The binder covers a stretch of β-strands, with adjoining loops and helices, on the PDZ domain of the Caenorhabditis elegans Rap guanine nucleotide exchange factor. This surface mixes nonpolar and charged side chains.

Target sequence: QVILTRRKDDKMMMRLVGGQESGNSVYVAEVFPDTSAAREGVKRADEMLEVNQQSAKYLSAKKAEDLLTGSLSLTLMLKNNVL

Starting antibody Fv: VH: QVQLQESGPGLVKPSETLSLTCTVSGGSVSDDDYYWGWIRQPPGKGLEWIGSILGRRYTRYNPSLKSRVTISVDTSKNQFSLKMNSMTAADTAVYYCARVQDGYDSDDGSRILDFFDYWGQGTLVTVSS VL: QSALTQPPSVSGAPGQRVAISCTGSSAKIIGITGVHWYQQLPRTAPKLLIYGNKNRPSGVPDRFSGSQSGTSASLVITGLQPEDEADYFCQSYDFLRSLTVFGTGTKVTVL

In silico complex, binder last:
Amino acid sequence: QVILTRRKDDKMMMRLVGGQESGNSVYVAEVFPDTSAAREGVKRADEMLEVNQQSAKYLSAKKAEDLLTGSLSLTLMLKNNVL
Amino acid sequence: QVQLQESGPGLVKPSETLSLTCTVSGGSVSDDDYYWGWIRQPPGKGLEWIGSILGRRYTRYNPSLKSRVTISVDTSKNQFSLKMNSMTAADTAVYYCARVQDGYDSDDGSRILDFFDYWGQGTLVTVSS
Amino acid sequence: QSALTQPPSVSGAPGQRVAISCTGSSAKIIGITGVHWYQQLPRTAPKLLIYGNKNRPSGVPDRFSGSQSGTSASLVITGLQPEDEADYFCQSYDFLRSLTVFGTGTKVTVL
């Protein structure tokens, strides 16, 4: 579990990839340095399981990004993928 | 419409530093929605990604070149630049600047990453003694 | 150091169909991030032809199409025209390595 606090003007913490009806999980494609995500240990290739207690299992990457940008306080459940 | 134009010297001596600039018009280098990239192509050969920058801070570099490459942005001139140290004959190539965009698949909402939608015309850099 | 493998050349007569393969080392990378295609006419810069496997930007004729399955993506040109004679490159993003990877390139010759 990772708890992030985003400043209102700091919209870019990470890039996401994958998602939804294509049968892919949402993965972290990039973590930007000097952000809450980087400081709290979000890693490239992490699988996103939950955003603010909502399951990300069947979300598109766009919907998952909308959830990330829609809140200043985020609780993420991530699975670290050693690929 | 976004346009990109490379400028810089066409001839560089071995061991010297290449310095190239890409001028952007019809868009802003500080736009956080886009990366700005450098790609090169040796004559008659394929394309090799050098690196990309988002804003003034977030860079990614080809690991094979990372030790000698710096990409930077000048927002006052709406330009981004490439510096490549320790040039050798193997670095002779056409150098392109390009805009990097992400998108979405309209059918399933999947994220589409890192396509180069606008390219400069390229500038040939020859490394010769 | 991953490369996307393409055939060095393909050819066809005007009006015919040609296909260009683009093969990666991992289906997970290609299947997740998408494959993009560029056309490079002689002595010109590359131009985006297809992004995200199948999406055509405005101005690209519908005789160009793309698809992806498994470890491979494909660009298909139907109704081949003399002006399609060019080099074609695939490209993808390897998010495990933070690496933009281009294919080896394919020369299309119109006979």

All structures and outcomes here are computed predictions, and binding has not been measured. Numbering runs sequentially along each chain, without an antibody scheme. Binder residues are marked VH or VL, and unmarked residues are the target's. Each variant is compared with the working design, which it replaces only by outranking it.

## Variant 1

What does VH p.Ser110Asn + VL p.Arg97Val do?

Prediction: It ranks about the same. The larger asparagine at VH 110 settles against Ser22, which serine only grazes. VL 97 stays at the fringe of Arg44, charged or not.

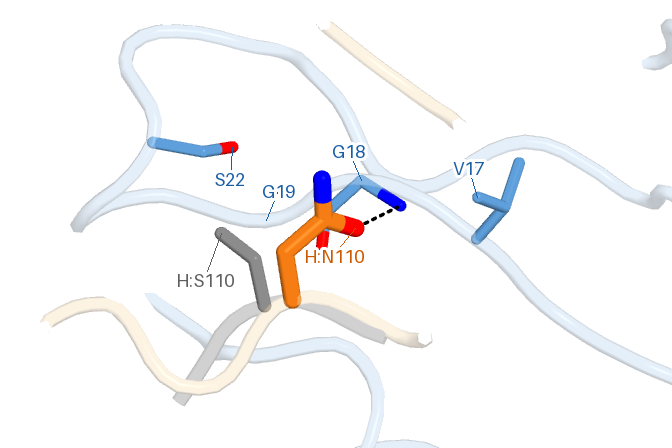
VH p.Ser110Asn near Gly18 and Ser22, with the old side chain gray, the new orange and target residues blue. Only one of the repeated predictions is pictured each time, with dashes for its possible hydrogen bonds; the discussion ignores those that don't recur across predictions.

## Variant 2

How does VL p.Ile32Gln + VL p.Leu96Asp + VL p.Ser98Asp fare?

Prediction: It ranks worse. VL 32 loses its fit against Val17, Asn24 and Tyr27, and VL 96 loosens from Arg44 and Leu83. Lost nonpolar contact may outweigh the new salt bridge from VL Asp98 to Arg44.

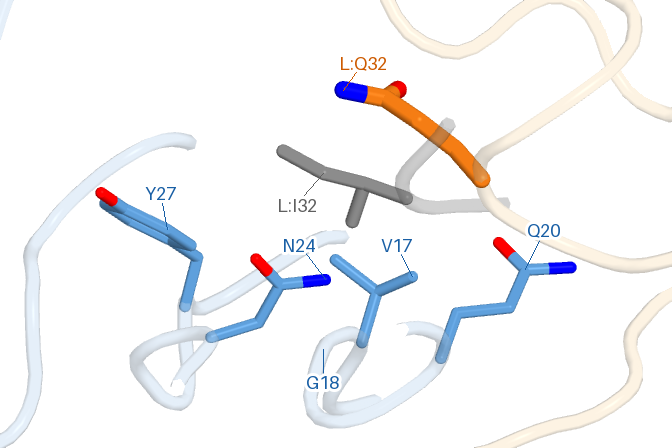
VL p.Ile32Gln beside Val17, Asn24 and Tyr27.

## Variant 3

What follows from VH p.Tyr104Phe + VL p.Ile29Val?

Prediction: The ranking holds steady. Without its hydroxyl, VH 104 loses a hydrogen bond to Glu65, but keeps Lys62 and adds Ala61. VL 29 makes no lasting contact either way.

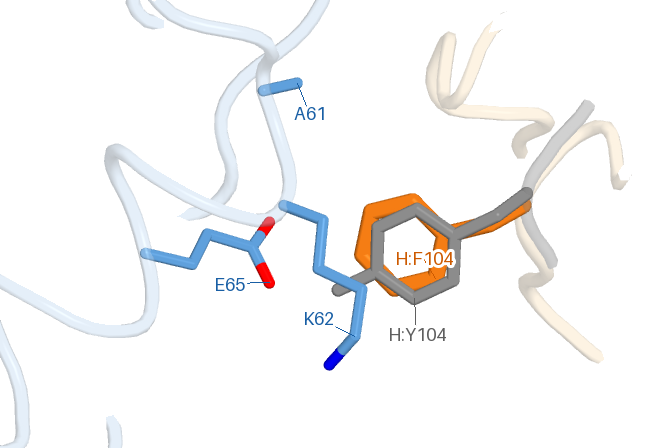
VH p.Tyr104Phe with Ala61, Lys62 and Glu65.

## Variant 4

Where does VH p.Asp108Ser + VH p.Leu113Gln + VL p.Tyr93Trp rank?

Prediction: It ranks roughly level. VH 113 loosens from Val17 and VL 93 loses its faint contacts, while VH Ser108 closes on Glu21, perhaps compensating.

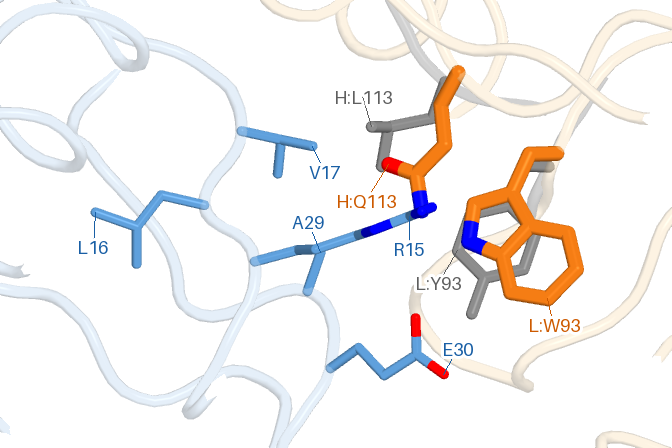
VH p.Leu113Gln + VL p.Tyr93Trp around Arg15, Val17 and Glu30.

## Variant 5

What happens with VH p.Arg57Tyr + VH p.Tyr58Phe + VL p.Phe95Gly?

Prediction: This variant ranks worse. It removes the VH Arg57 charge paired with Asp34 and the VL Phe95 ring covering Val17, Tyr27 and Ala29. Either loss could matter, but the binder's placement is too uncertain to reveal new contacts.

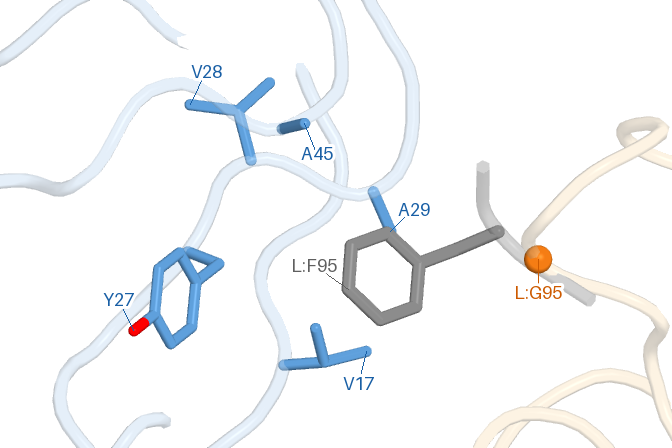
VL p.Phe95Gly with Val17, Tyr27 and Ala29.

## Variant 6

How does VH p.Tyr35Val + VH p.Leu113Tyr compare?

Prediction: The two designs rank alike. VH 35 gives up Phe32 and a hydrogen bond to Glu30. VH Tyr113 keeps Val17, reaches Arg15 and hydrogen-bonds to the Leu16 backbone, possibly an even trade.

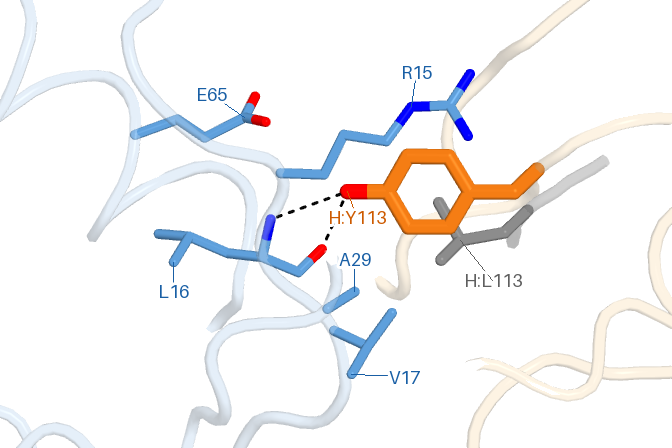
VH p.Leu113Tyr beside Arg15, Leu16 and Val17.

## Variant 7

What comes of VH p.Tyr35Asp + VL p.Phe95Trp?

Prediction: The rank is essentially unchanged. VH Asp35 forms a salt bridge with Arg15 as VH Asp114 loses its own. VL Trp95, still aromatic, preserves the phenylalanine's contacts and adds Ala45.

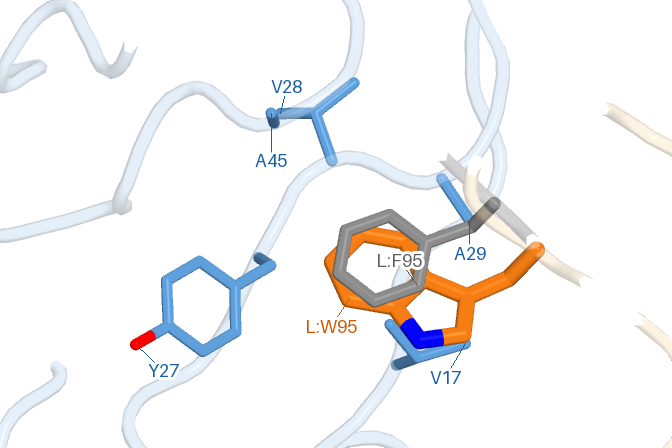
VL p.Phe95Trp with Val17, Tyr27, Ala29 and Ala45.

## Variant 8

What does VH p.Phe116Ile + VL p.Ser98Gly do?

Prediction: It ranks better and becomes the working design. VH 116 has no lasting contact before or after, and VL 98 largely withdraws from Arg44. Elsewhere, VL Thr33 meets Val17, while VH Tyr35 and VL Tyr93 gain hydrogen bonds to Arg15 and the Ala29 backbone, respectively. The loops may be resettling, but neither substitution can be credited alone.

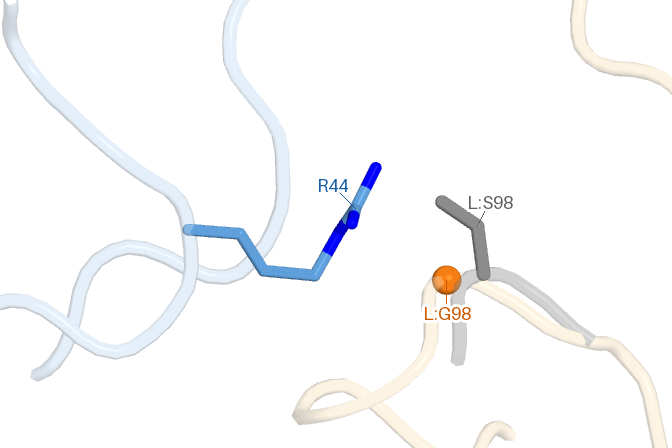
VL p.Ser98Gly near Arg44.

## Variant 9

How does VH p.Gly103Asp + VL p.Thr33Gly fare?

Prediction: It ranks on a par with the working design. VH 103 still lacks a stable partner. VL 33 loses Val17 along with its side chain, suggesting that contact is dispensable.

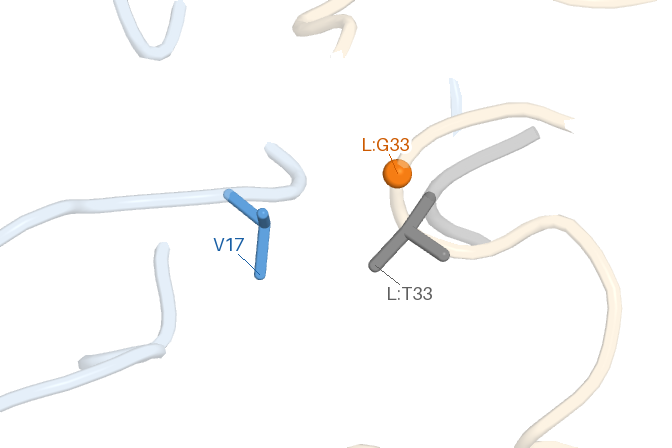
VL p.Thr33Gly near Val17.

## Variant 10

What follows from VH p.Tyr58Gln + VL p.Ile32Trp?

Prediction: The ranking hardly moves. VH 58 trades contact with Phe32 for a hydrogen bond to Glu30. Bulky VL Trp32 retains Asn24 and Tyr27, exchanging Val17 for Gly18.

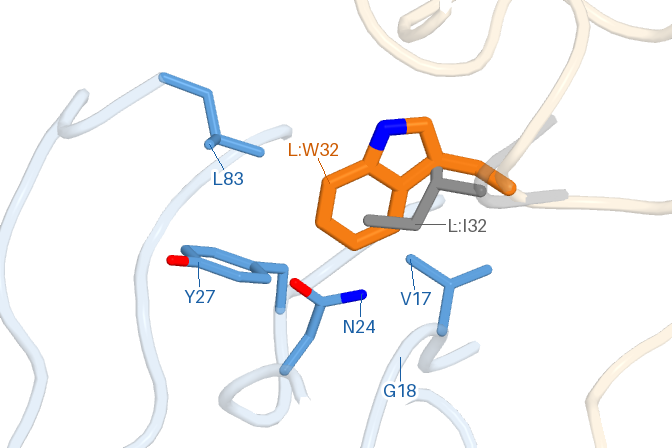
VL p.Ile32Trp among Val17, Gly18, Asn24 and Tyr27.

## Variant 11

Where does VH p.Arg60Glu + VL p.Phe95Trp rank?

Prediction: It ranks about even. VH Arg60 pairs with Glu30 near Arg15, whereas glutamate pairs with Arg44 near Glu30, so each charge plausibly meets both attraction and repulsion. VL Trp95 still covers the nonpolar patch.

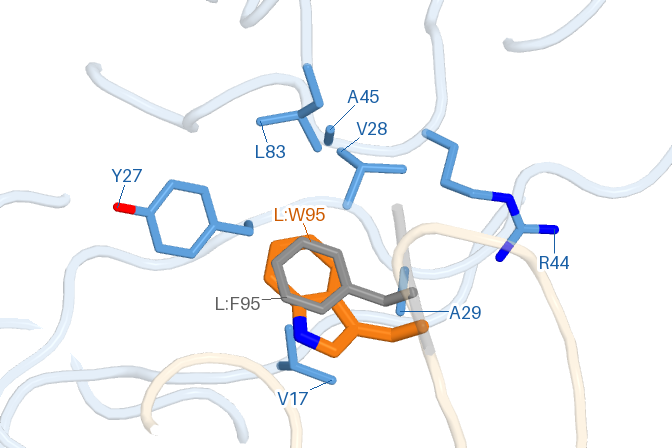
VL p.Phe95Trp with Val17, Tyr27, Val28 and Arg44.

## Variant 12

What happens with VH p.Asp102Trp + VH p.Asp108Tyr?

Prediction: Neither design clearly outranks the other. VH 102 loses its salt bridge but still lies against Arg15, and the larger VH Tyr108 makes fuller contact with Glu21.

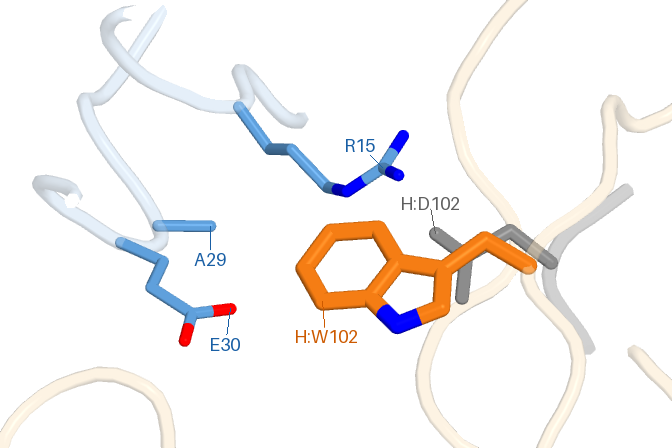
VH p.Asp102Trp near Arg15, Ala29 and Glu30.

## Variant 13

How does VH p.Asp102Gln + VL p.Ile32Ala compare?

Prediction: It ranks much the same. VH Gln102 holds Arg15 by a hydrogen bond instead of a salt bridge, and small VL Ala32 only brushes Val17. The binder shifts and VH Tyr104 meets Leu16, which may offset these losses.

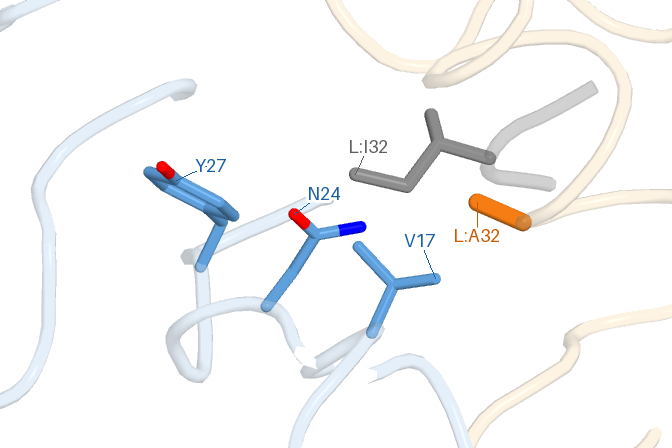
VL p.Ile32Ala beside Val17, Asn24 and Tyr27.

## Variant 14

What comes of VH p.Ser106Asp + VH p.Ser110Asn + VH p.Asp114Gln?

Prediction: It ranks far better, and all three substitutions join the working design. VH 106 still makes no lasting contact, VH 110 still skims Glu21 and Ser22, and VH 114 loses its salt bridge to Arg15, so their own contacts do not explain the gain. The effect may be indirect: VH Asp105 now meets Lys62, and VH Arg57 pairs with Asp34.

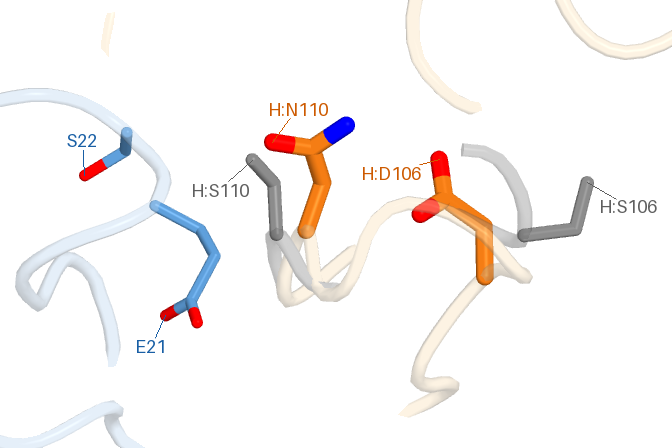
VH p.Ser106Asp + VH p.Ser110Asn with Glu21 and Ser22.

## Variant 15

What does VH p.Asp105Glu + VL p.Gly31Ser + VL p.Phe95Lys do?

Prediction: It ranks far worse, with no reliable placement. Lysine probably suits the nonpolar patch under VL Phe95 poorly, though lengthening VH 105 beside Lys62 or enlarging VL 31 near Asn24 could contribute.

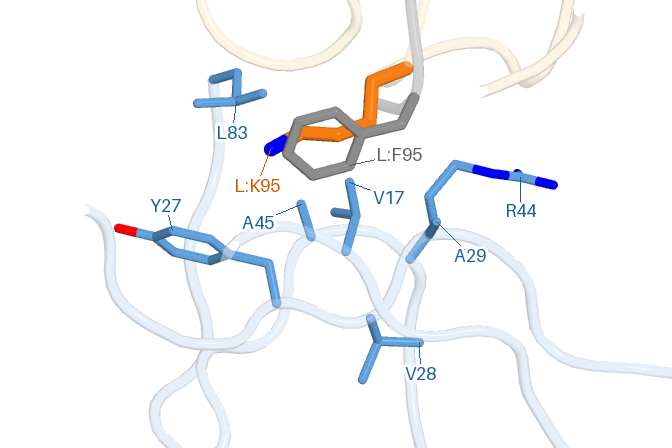
VL p.Phe95Lys with Val17, Tyr27, Ala29 and Leu83.

## Variant 16

How does VH p.Tyr35Trp + VH p.Asp105Tyr fare?

Prediction: This pair ranks far worse. VH Trp35 presses closer to Glu30, and VH Tyr105 keeps Lys62 while hydrogen-bonding to Glu65. However, VH Arg111 loses Leu16, Val17 and Ala61, suggesting that the added bulk dislodges it.

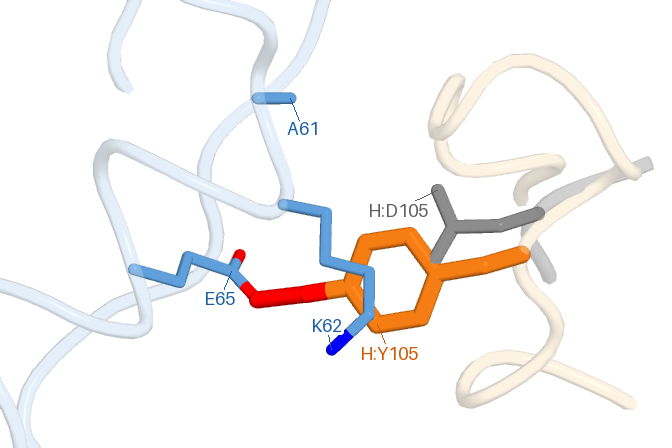
VH p.Asp105Tyr with Ala61, Lys62 and Glu65.

## What the target wants

Variant 14 is the overall best, carrying VH p.Ser106Asp + VH p.Ser110Asn + VH p.Asp114Gln + VH p.Phe116Ile + VL p.Ser98Gly. It ranks far better than the start, and its predicted interface is moderately confident.

Final sequence: VH: QVQLQESGPGLVKPSETLSLTCTVSGGSVSDDDYYWGWIRQPPGKGLEWIGSILGRRYTRYNPSLKSRVTISVDTSKNQFSLKMNSMTAADTAVYYCARVQDGYDDDDGNRILQFIDYWGQGTLVTVSS VL: QSALTQPPSVSGAPGQRVAISCTGSSAKIIGITGVHWYQQLPRTAPKLLIYGNKNRPSGVPDRFSGSQSGTSASLVITGLQPEDEADYFCQSYDFLRGLTVFGTGTKVTVL

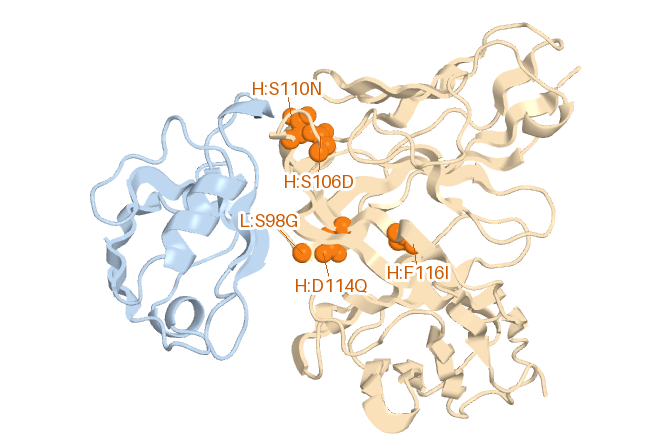
The final complex, with the target pale blue, the binder pale orange and substituted side chains as orange spheres.

The predictions favor nonpolar cover over Val17, Tyr27, Ala29, Ala45 and Leu83: an aromatic ring at VL 95, supported by VL Ile32, VL Leu96 and VH Leu113. VH Leu54 and VH Tyr58 cover Phe32. Salt bridges join VH Arg57 to Asp34, VH Arg60 to Glu30, VH Asp102 to Arg15 and VH Arg111 to Glu65, although VH 60 and VH 102 tolerate other chemistry, as do VL 32 and VH 113.

The favored substitutions lie in the third hypervariable loops, make little direct contact and are best kept in their groups. Judging from combined substitutions, the things to avoid are glycine or lysine at VL 95, polar replacements at VL 32 and VL 96 together, and added bulk at VH 35 and VH 105 together.